# A helical minibinder on the strand face of a MoaD/ThiS family protein

The binder covered a patch of beta strands and adjoining loops on a MoaD/ThiS family protein from Candidatus Yanofskybacteria, a surface mixing nonpolar side chains with serines and arginines. The design was an 84-residue minibinder with three helices. All structures and binding outcomes here were computed, and none was measured.

Target sequence: METEKPKDRNPSTKELEHTVTIGGKPEKVSLEPGARLSDLLKKFLKTHPGLNLAGHSILLNSRLINHHEGELKENPILVQPSTVTIAPRLSGG

Starting binder: SAQDLRNAIELLGVMVYLLPENPNGELIVDPETVRNNAEIVRRADEAFKVYLRYPKRSLERKYGEPIARRGAKFIRAALRVLAQ

Folding the sequences together gives this model.
């Protein structure tokens, strides 16, 4: 099923393609419009089961998003293709 | 507040991750990330001025002296970016 060639617009499927970067490696993650940052992270984590967000900082379009052990303090709707950066925290606790 | 200091340390960690650590030189910051978090930077400056005067040891105990000092240096460098 899929967006194999969403050139200008595919009127039947309006998925947005987001990018999650960790370790300098960008990965594309597609979600429907109206999905939230938490939905993006859940989908990303399915393919990265060893990743624990509690030890990482999260940026949405270069803006810091606070979270408590992975529970987001802000959970915006992703209304356009967005970039999420996941960076390890300095504090080892 | 303590949250402002934690946010500043989080930004410092992001800068270390995005840019090579500069062990002995001038701290390098990413201007886009600094601008997109300008409120955090400005609040951290105020928080560091108060915190370093009185509870400096507790910040050093939680994060260690090198991280606390790098945090203060980072905020100064970030403020220079915002002043442009």
């Amino acid at each position: 099923m899929e967006t194999e060639k969403p050139k200008d617009r595919n009127p039947s499927t309006k998925e947005l393609e987001h990018t999650v970067t960790i370790g300098g490696k960008p990965e594309k993650v597609s979600l429907e419009p109206g999905a939230r940052l938490s939905d993006l992270l859940k989908k990303f984590l399915k393919t990265h089961p060893g990743l624990n967000l509690a030890g990482h900082s999260i940026l949405l379009n270069s803006r810091l998003i606070n979270h408590h052990e992975g529970e987001l303090k802000e959970n915006p709707i992703l209304v356009q293709p967005s970039t999420v950066t996941i960076a390890p925290r300095l504090s080892g606790g | 507040s303590a949250q402002d200091l934690r946010n500043a340390i989080e930004l410092l960690g992001v800068m270390v991750y995005l840019l090579p650590e500069n062990p002995n030189g001038e701290l390098i910051v990413d201007p886009e990330t600094v601008r997109n978090n300008a409120e955090i930077v400005r609040r951290a400056d105020e928080a560091f001025k108060v915190y370093l005067r009185y509870p400096k040891r507790s910040l050093e105990r939680k994060y260690g002296e090198p991280i606390a000092r790098r945090g203060a240096k980072f905020i100064r460098a970030a403020l220079r970016v915002l002043a442009q």

At the start, binder helix 1 lay across target S57, L59, A87 and P88 in the strands and reached L64, R89 and L90 in the loops. Helix 2 met the target's S62–L64 loop, and helix 3 touched target S91. Every mutation below was in the binder, and each variant was compared with the parent sequence, the best design up to that point.

## The S62 loop and the strand face

The first variant combined N24D and I28P in a loop, E39D in helix 2 and A72G in helix 3, all at positions without steady target contact. The predicted effect was positive, and this became the parent sequence. D39 only grazed target S62, but the binder shifted: its L11 and I40 met target L59, and its V14 reached target A87. Binder L12 left target L90, while binder E32 and N36 left target S62. Better coverage of nonpolar L59 may have helped, though no single mutation could be credited.

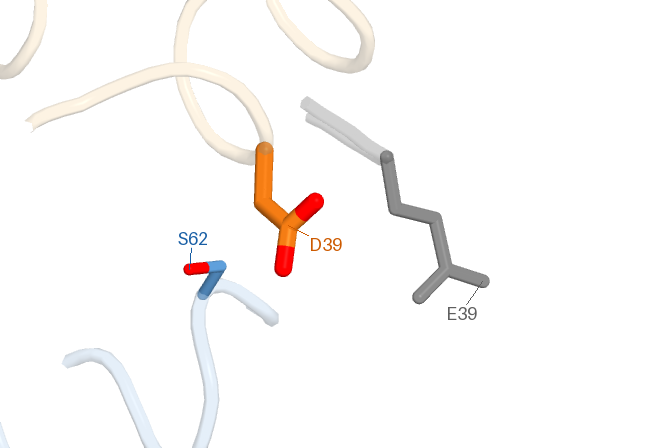
E39D near target S62, with the old binder laid onto the new pose, the old side chain gray, the new one orange and target residues blue. Each close-up shows one of several predicted models, with close polar atoms joined by dashes; the text counts only contacts that most of the models share.

N7W, R43M, K62R and Y63V came next. Binder N7 had rested on target L64 and binder Y63 on target S91 and G92, while K62 had no steady partner. Binder R43 had hydrogen-bonded to the backbone of target S62 and lain against S62 and R63, despite the latter's like charge. Predicted affinity decreased sharply, and no reliable pose emerged. Methionine cannot supply that hydrogen bond, which was one plausible cause.

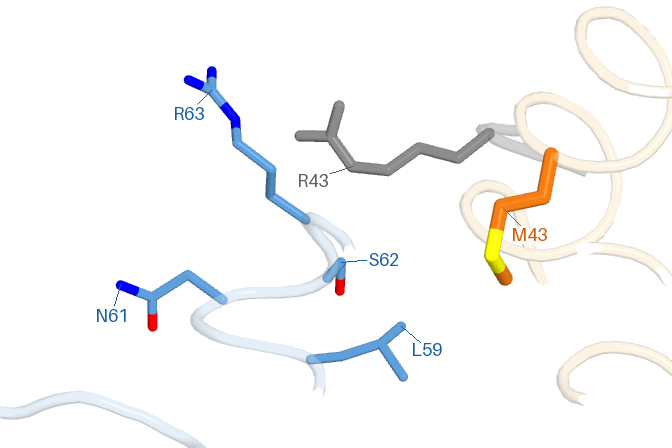
R43M beside target N61, S62 and R63.

Q3E, L11T and Y17S changed helix 1, where Q3 had brushed target N66, L11 had covered target L59, and Y17 had lain over target G23, A87 and P88. The combination was computed to be highly unfavorable. E3 had no steady contact, T11 only skimmed target L64, S17 hardly reached target A87 and P88, and binder I40 lost target L59. Smaller, polar side chains probably left this nonpolar face poorly covered.

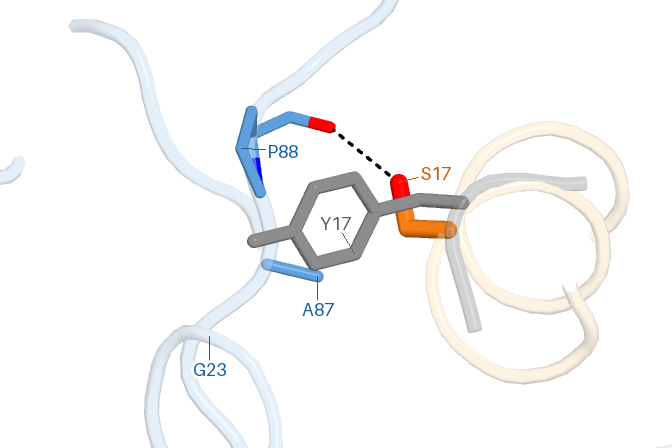
Y17S near target G23, A87 and P88.

G13V, V14F, Y17V and D39E were tried together. Binder G13 and D39 had lightly touched target L90 and S62 respectively, V14 had sat on target L59 and A87, and Y17 on target G23, A87 and P88. The set was predicted to be severely damaging, with no dependable placement. Added bulk at 13 and 14 may have held the helix off the strands.

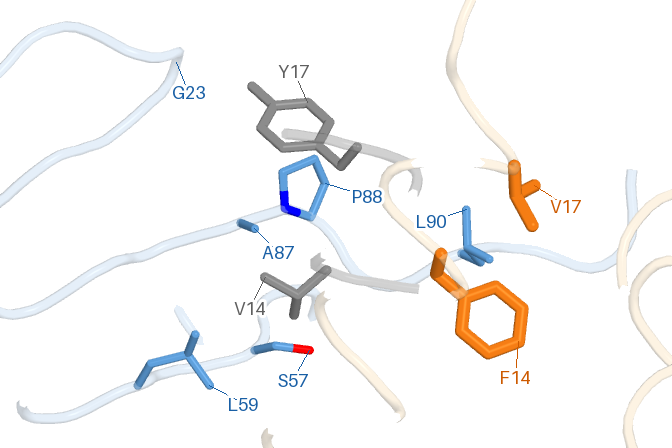
V14F and Y17V laid onto the parent's pose, near target L59, A87, P88 and L90.

## Around target S57, L64 and R89

E10D, Y17A and I67Q altered all contact-making side chains. Binder E10 had hydrogen-bonded to target S57, formed a salt bridge with target R89 and lain against both, as well as target L64. Binder Y17 had covered the target's G23, A87 and P88, and binder I67 its L90. The predicted effect was strongly negative, and the pose was uncertain. Aspartate's shorter reach and the loss of nonpolar surface at 17 and 67 could each have contributed.

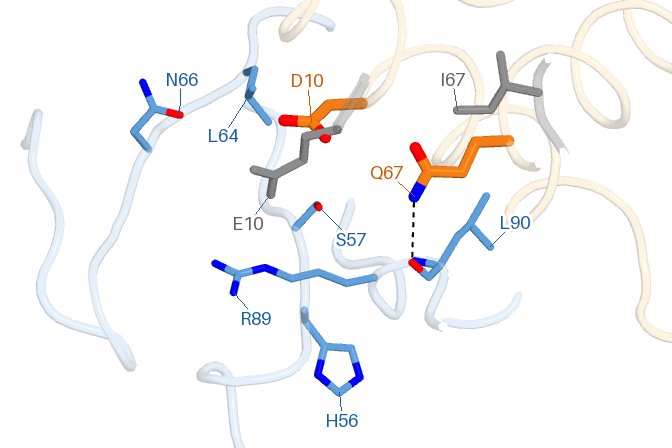
E10D and I67Q among target S57, L64, R89 and L90.

N7L, D39Q and R43Y replaced the binder's contact with target L64, its light touch on target S62, and the arginine bonded to that serine's backbone. Predicted affinity fell steeply, without a credible pose. A rigid tyrosine may have been unable to reach the backbone as flexible arginine did.

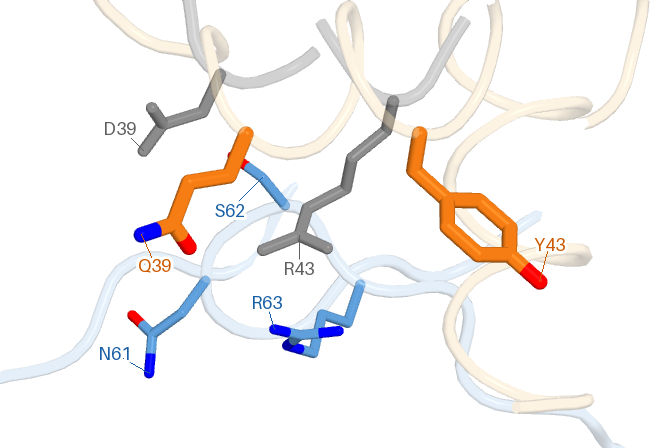
R43Y and D39Q laid onto the parent's pose, beside target N61, S62 and R63.

N7Y, K62S and Y63L revisited binder N7 on target L64, the noncontacting binder K62, and binder Y63 on target S91 and G92. This was computed to be very unfavorable, and the binder could not be placed reliably. Tyrosine, like tryptophan earlier, may have been too large for position 7, though neither was tested alone.

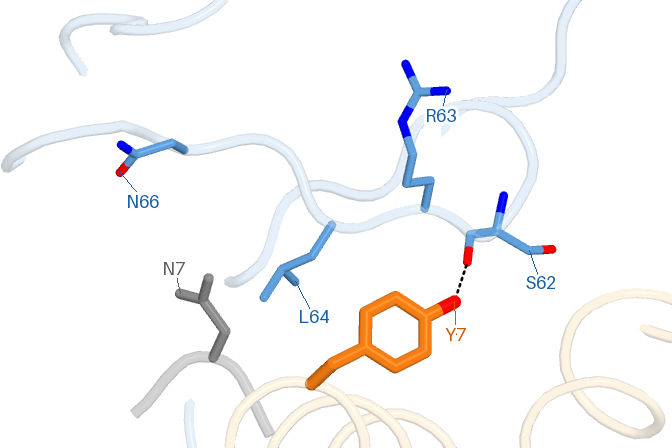
N7Y near target R63, L64 and N66.

E10D, Y17I and I67V shrank the side chains that had met the target's S57, L64 and R89, its G23, A87 and P88, and its L90, respectively. The predicted effect was markedly negative. In a shifted pose, D10 kept the R89 salt bridge but hydrogen-bonded to target S91 instead of S57. I17 retained target A87 and P88, and V67 had no steady partner. Binder I9 gained target L90 and S91, and binder N36 bonded to the target N61 backbone, but binder L11 and I40 left target L59 and binder V14 left target A87. The shorter acid may have drawn the helix away from the strands.

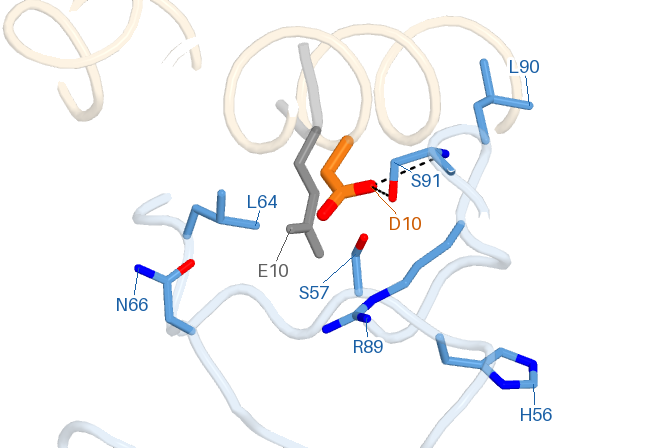
E10D with target S57, R89 and S91.

E10K, V16F and K62Y changed the binder's partner for target S57 and R89, a valine grazing target L90, and a lysine without steady contact. Predicted affinity dropped greatly, and no trustworthy pose remained. Lysine would put a positive charge beside target R89, likely turning attraction into repulsion.

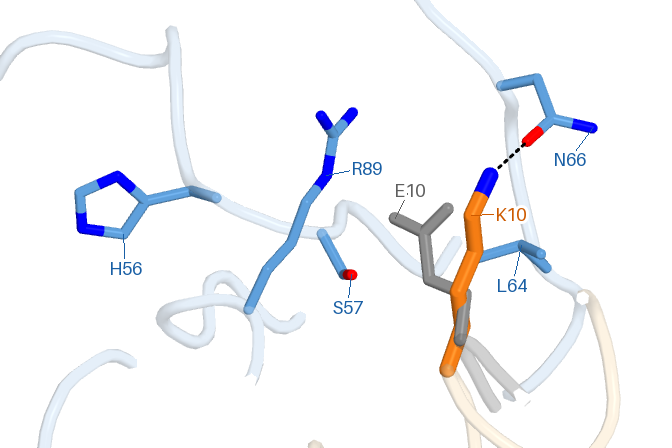
E10K near target S57, L64 and R89.

## Target P88, L90 and their neighbors

Y17V, Y63A and F74M replaced three binder aromatics. Y17 had touched target G23, A87 and P88, Y63 had touched target S91 and G92, and F74 had no steady contact. The variant was predicted to be advantageous and became the parent sequence. V17 sat on target P88 and L90, while A63 and M74 made no steady contact. A compact nonpolar side chain plausibly suited that proline and leucine, although its share of the gain was not isolated. The earlier loss with Y17V therefore probably came from the accompanying mutations.

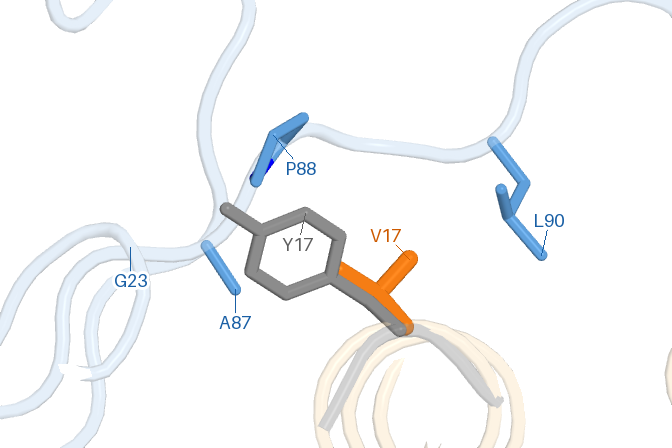
Y17V among target G23, A87, P88 and L90.

N7S, E10S and V16F followed. Binder N7 had leaned on target L64, binder E10 had linked target S57, L64 and R89, and binder V16 had by now settled against target L90. The result was computed to be deeply unfavorable, with the pose in doubt. Serine cannot form the salt bridge, and phenylalanine may have crowded L90.

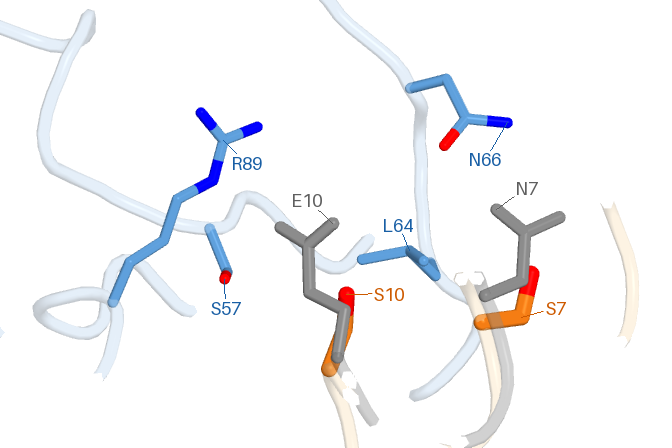
E10S and N7S laid onto the parent's pose, near target S57, L64, N66 and R89.

N7D, V17Y, V34L and G64A changed the binder residues on target L64 and on target P88 and L90, plus two without steady contact. Predicted affinity decreased substantially. D7 kept target L64 and hydrogen-bonded to target N66, Y17 touched target A87 and P88 but not L90, and binder E10 added packing against target R89. L34 and A64 stayed clear of the target. These contacts did not readily explain so large a loss.

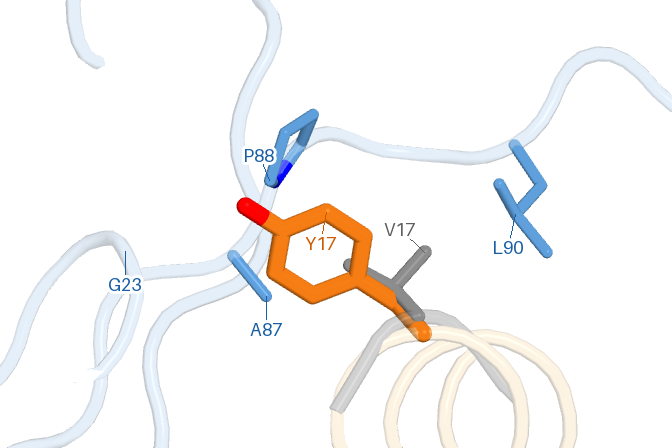
V17Y near target A87, P88 and L90.

## Target S57, L59 and T85

E10F, L18F and A63E altered the glutamate joining target S57 and R89, a leucine on target T85, and an alanine without steady contact. They were predicted to be very damaging, and no convincing pose was found. Phenylalanine at 10 offers neither a hydrogen bond nor a negative charge, a likely drawback between serine and arginine.

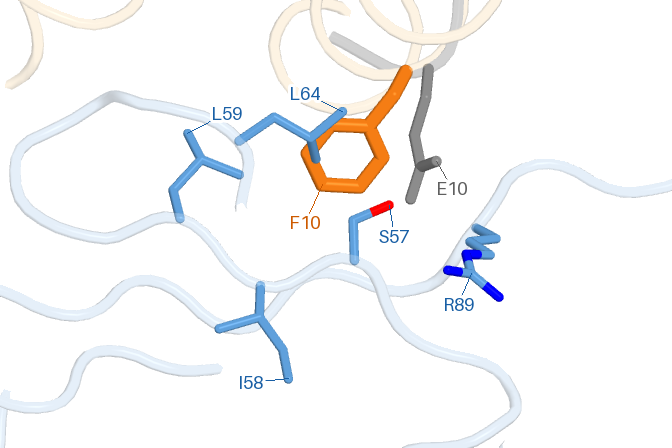
E10F laid onto the parent's pose, near target S57, L59, L64 and R89.

In the variant with G13F, V14F and R43Q, the old residues had respectively skimmed target L90, covered target L59 and bonded to the target S62 backbone. The predicted effect was heavily negative, leaving the placement unresolved. Two rings on adjacent positions may not have fitted between helix and strands.

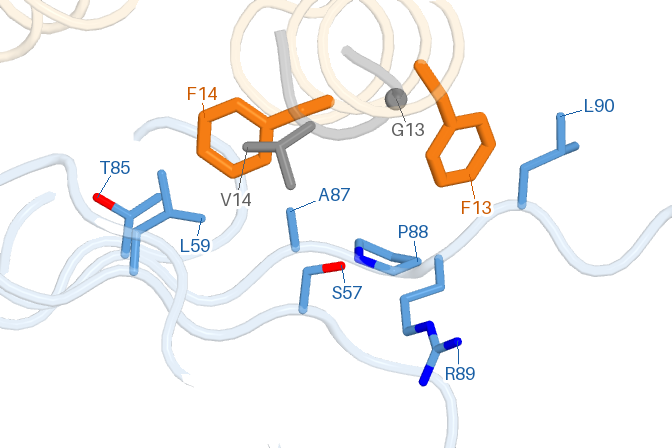
V14F and G13F against target L59, A87, P88 and L90.

E10D, L18M and R43Q changed the binder's partners for target S57 and R89, for target T85, and for target S62 and R63. Predicted affinity was much lower, again without a secure pose. Both polar replacements were shorter than the originals and may have fallen short of their hydrogen-bonding partners.

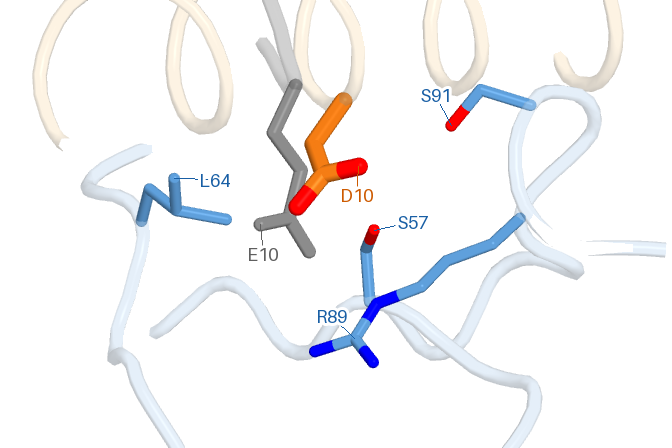
E10D near target S57, L64, R89 and S91.

## From target L90 across to the S62 loop

V29P in a loop joined I67V and R76D in helix 3. Of the old residues, only I67 had steadily touched the target, at L90. The combination was computed to be favorable and became the parent sequence. V67 kept target L90, while P29 and D76 made no steady contact. Binder I40 gained target T85, whereas binder L11 lost target L59 and binder V14 lost target A87. These exchanges did not clearly account for the gain, which could have reflected changes within the binder.

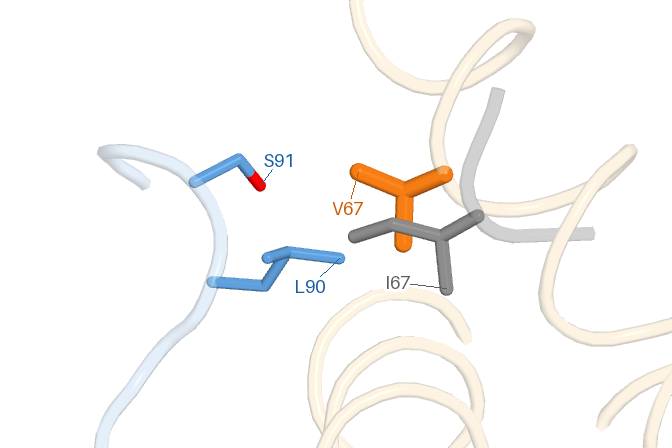
I67V beside target L90 and S91.

V14I, L18G and R43M replaced residues lying on target L59, on target T85, and on target S62 and R63. They were predicted to be seriously damaging, and the pose was unreliable. Glycine removes the side chain covering T85 and tends to loosen a helix, which may have compounded the loss of arginine's hydrogen bond.

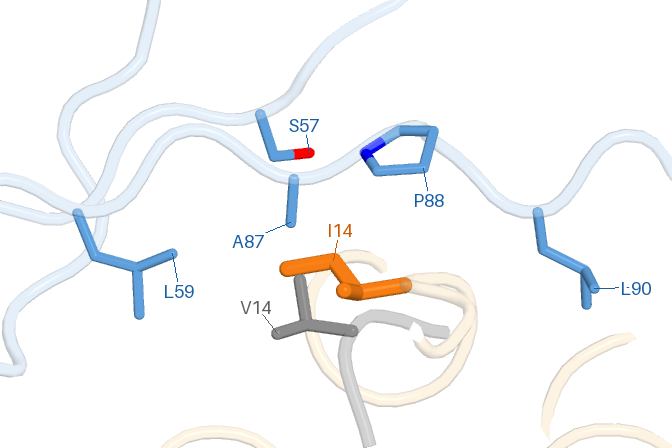
V14I near target S57, L59 and A87.

N7D, V17Q and I40R were combined. Binder N7 had touched target L64 and hydrogen-bonded to target N66, binder V17 had covered target P88 and L90, and binder I40 had spanned target L59, S62 and T85. Predicted affinity declined sharply, with no well-defined pose. Polar or charged groups at 17 and 40 would probably be costly to bury against leucine and proline.

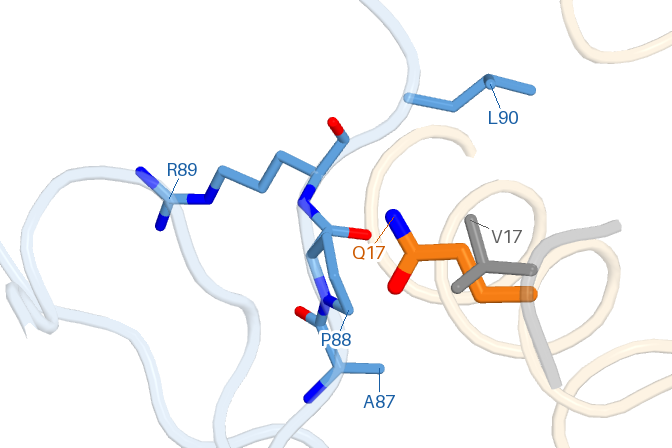
V17Q laid onto the parent's pose, near target A87, P88 and L90.

Q3G, V17M, D39T and R43S altered a glutamine hydrogen-bonded to target N66, the valine on target P88 and L90, and the two helix 2 residues beside target S62. The predicted effect was strongly negative. M17 kept both partners and T39 rested on target S62, but G3 lost its contact and S43 only brushed S62. The missing hydrogen bonds at 3 and 43 were a plausible cause.

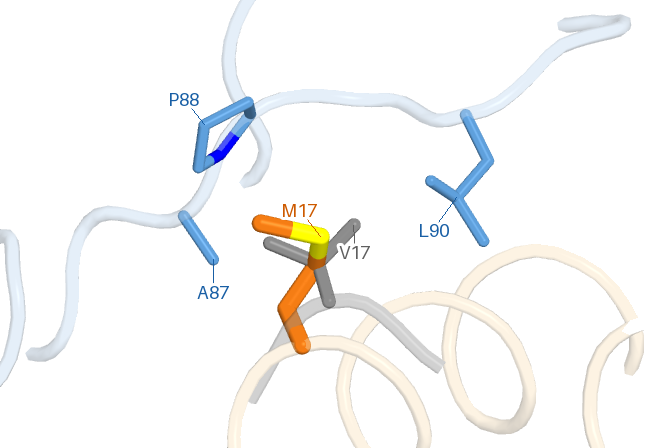
V17M with target A87, P88 and L90.

## The whole interface

The best design carried N24D, I28P, E39D and A72G, then Y17V, Y63A and F74M, and finally V29P, I67V and R76D. Its predicted binding was far better than that of the starting binder, and its interface was modelled with confidence.

Final binder: SAQDLRNAIELLGVMVVLLPENPDGELPPDPETVRNNADIVRRADEAFKVYLRYPKRSLERKAGEPVARRGGKMIDAALRVLAQ

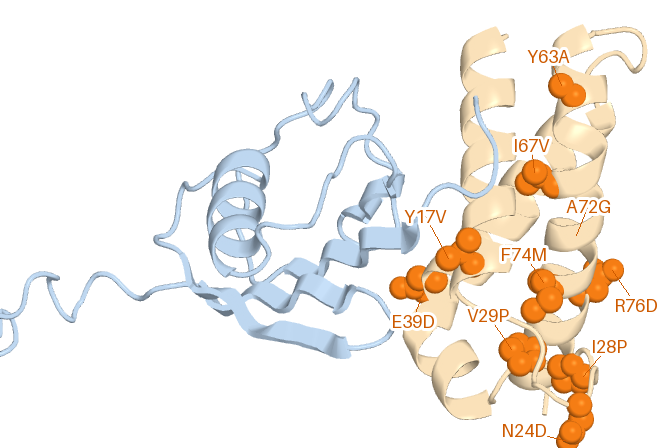
The final complex, with the target pale blue, the binder pale orange and side chains that differ from the start as orange spheres.

The predictions favored modestly sized nonpolar side chains over the target's hydrophobic face: binder V14 and I40 on target L59, binder L18 and I40 on target T85, and binder V17 on target P88 and L90, with binder V16 and V67 also covering L90. Around that face they favored polar side chains with enough reach: binder E10 for target S57 and R89, binder R43 for the target S62 backbone, and binder Q3 and N7 for target N66, with N7 also resting on target L64.

Every variant that replaced binder N7, E10, V14, L18 or R43 had much lower predicted affinity. The predictions also argued against added bulk at binder positions 13 and 16, polar residues at 17 and a charge at 40. Because mutations always came in groups, these preferences remain inferences, best supported at E10 and R43, where many different replacements were tried.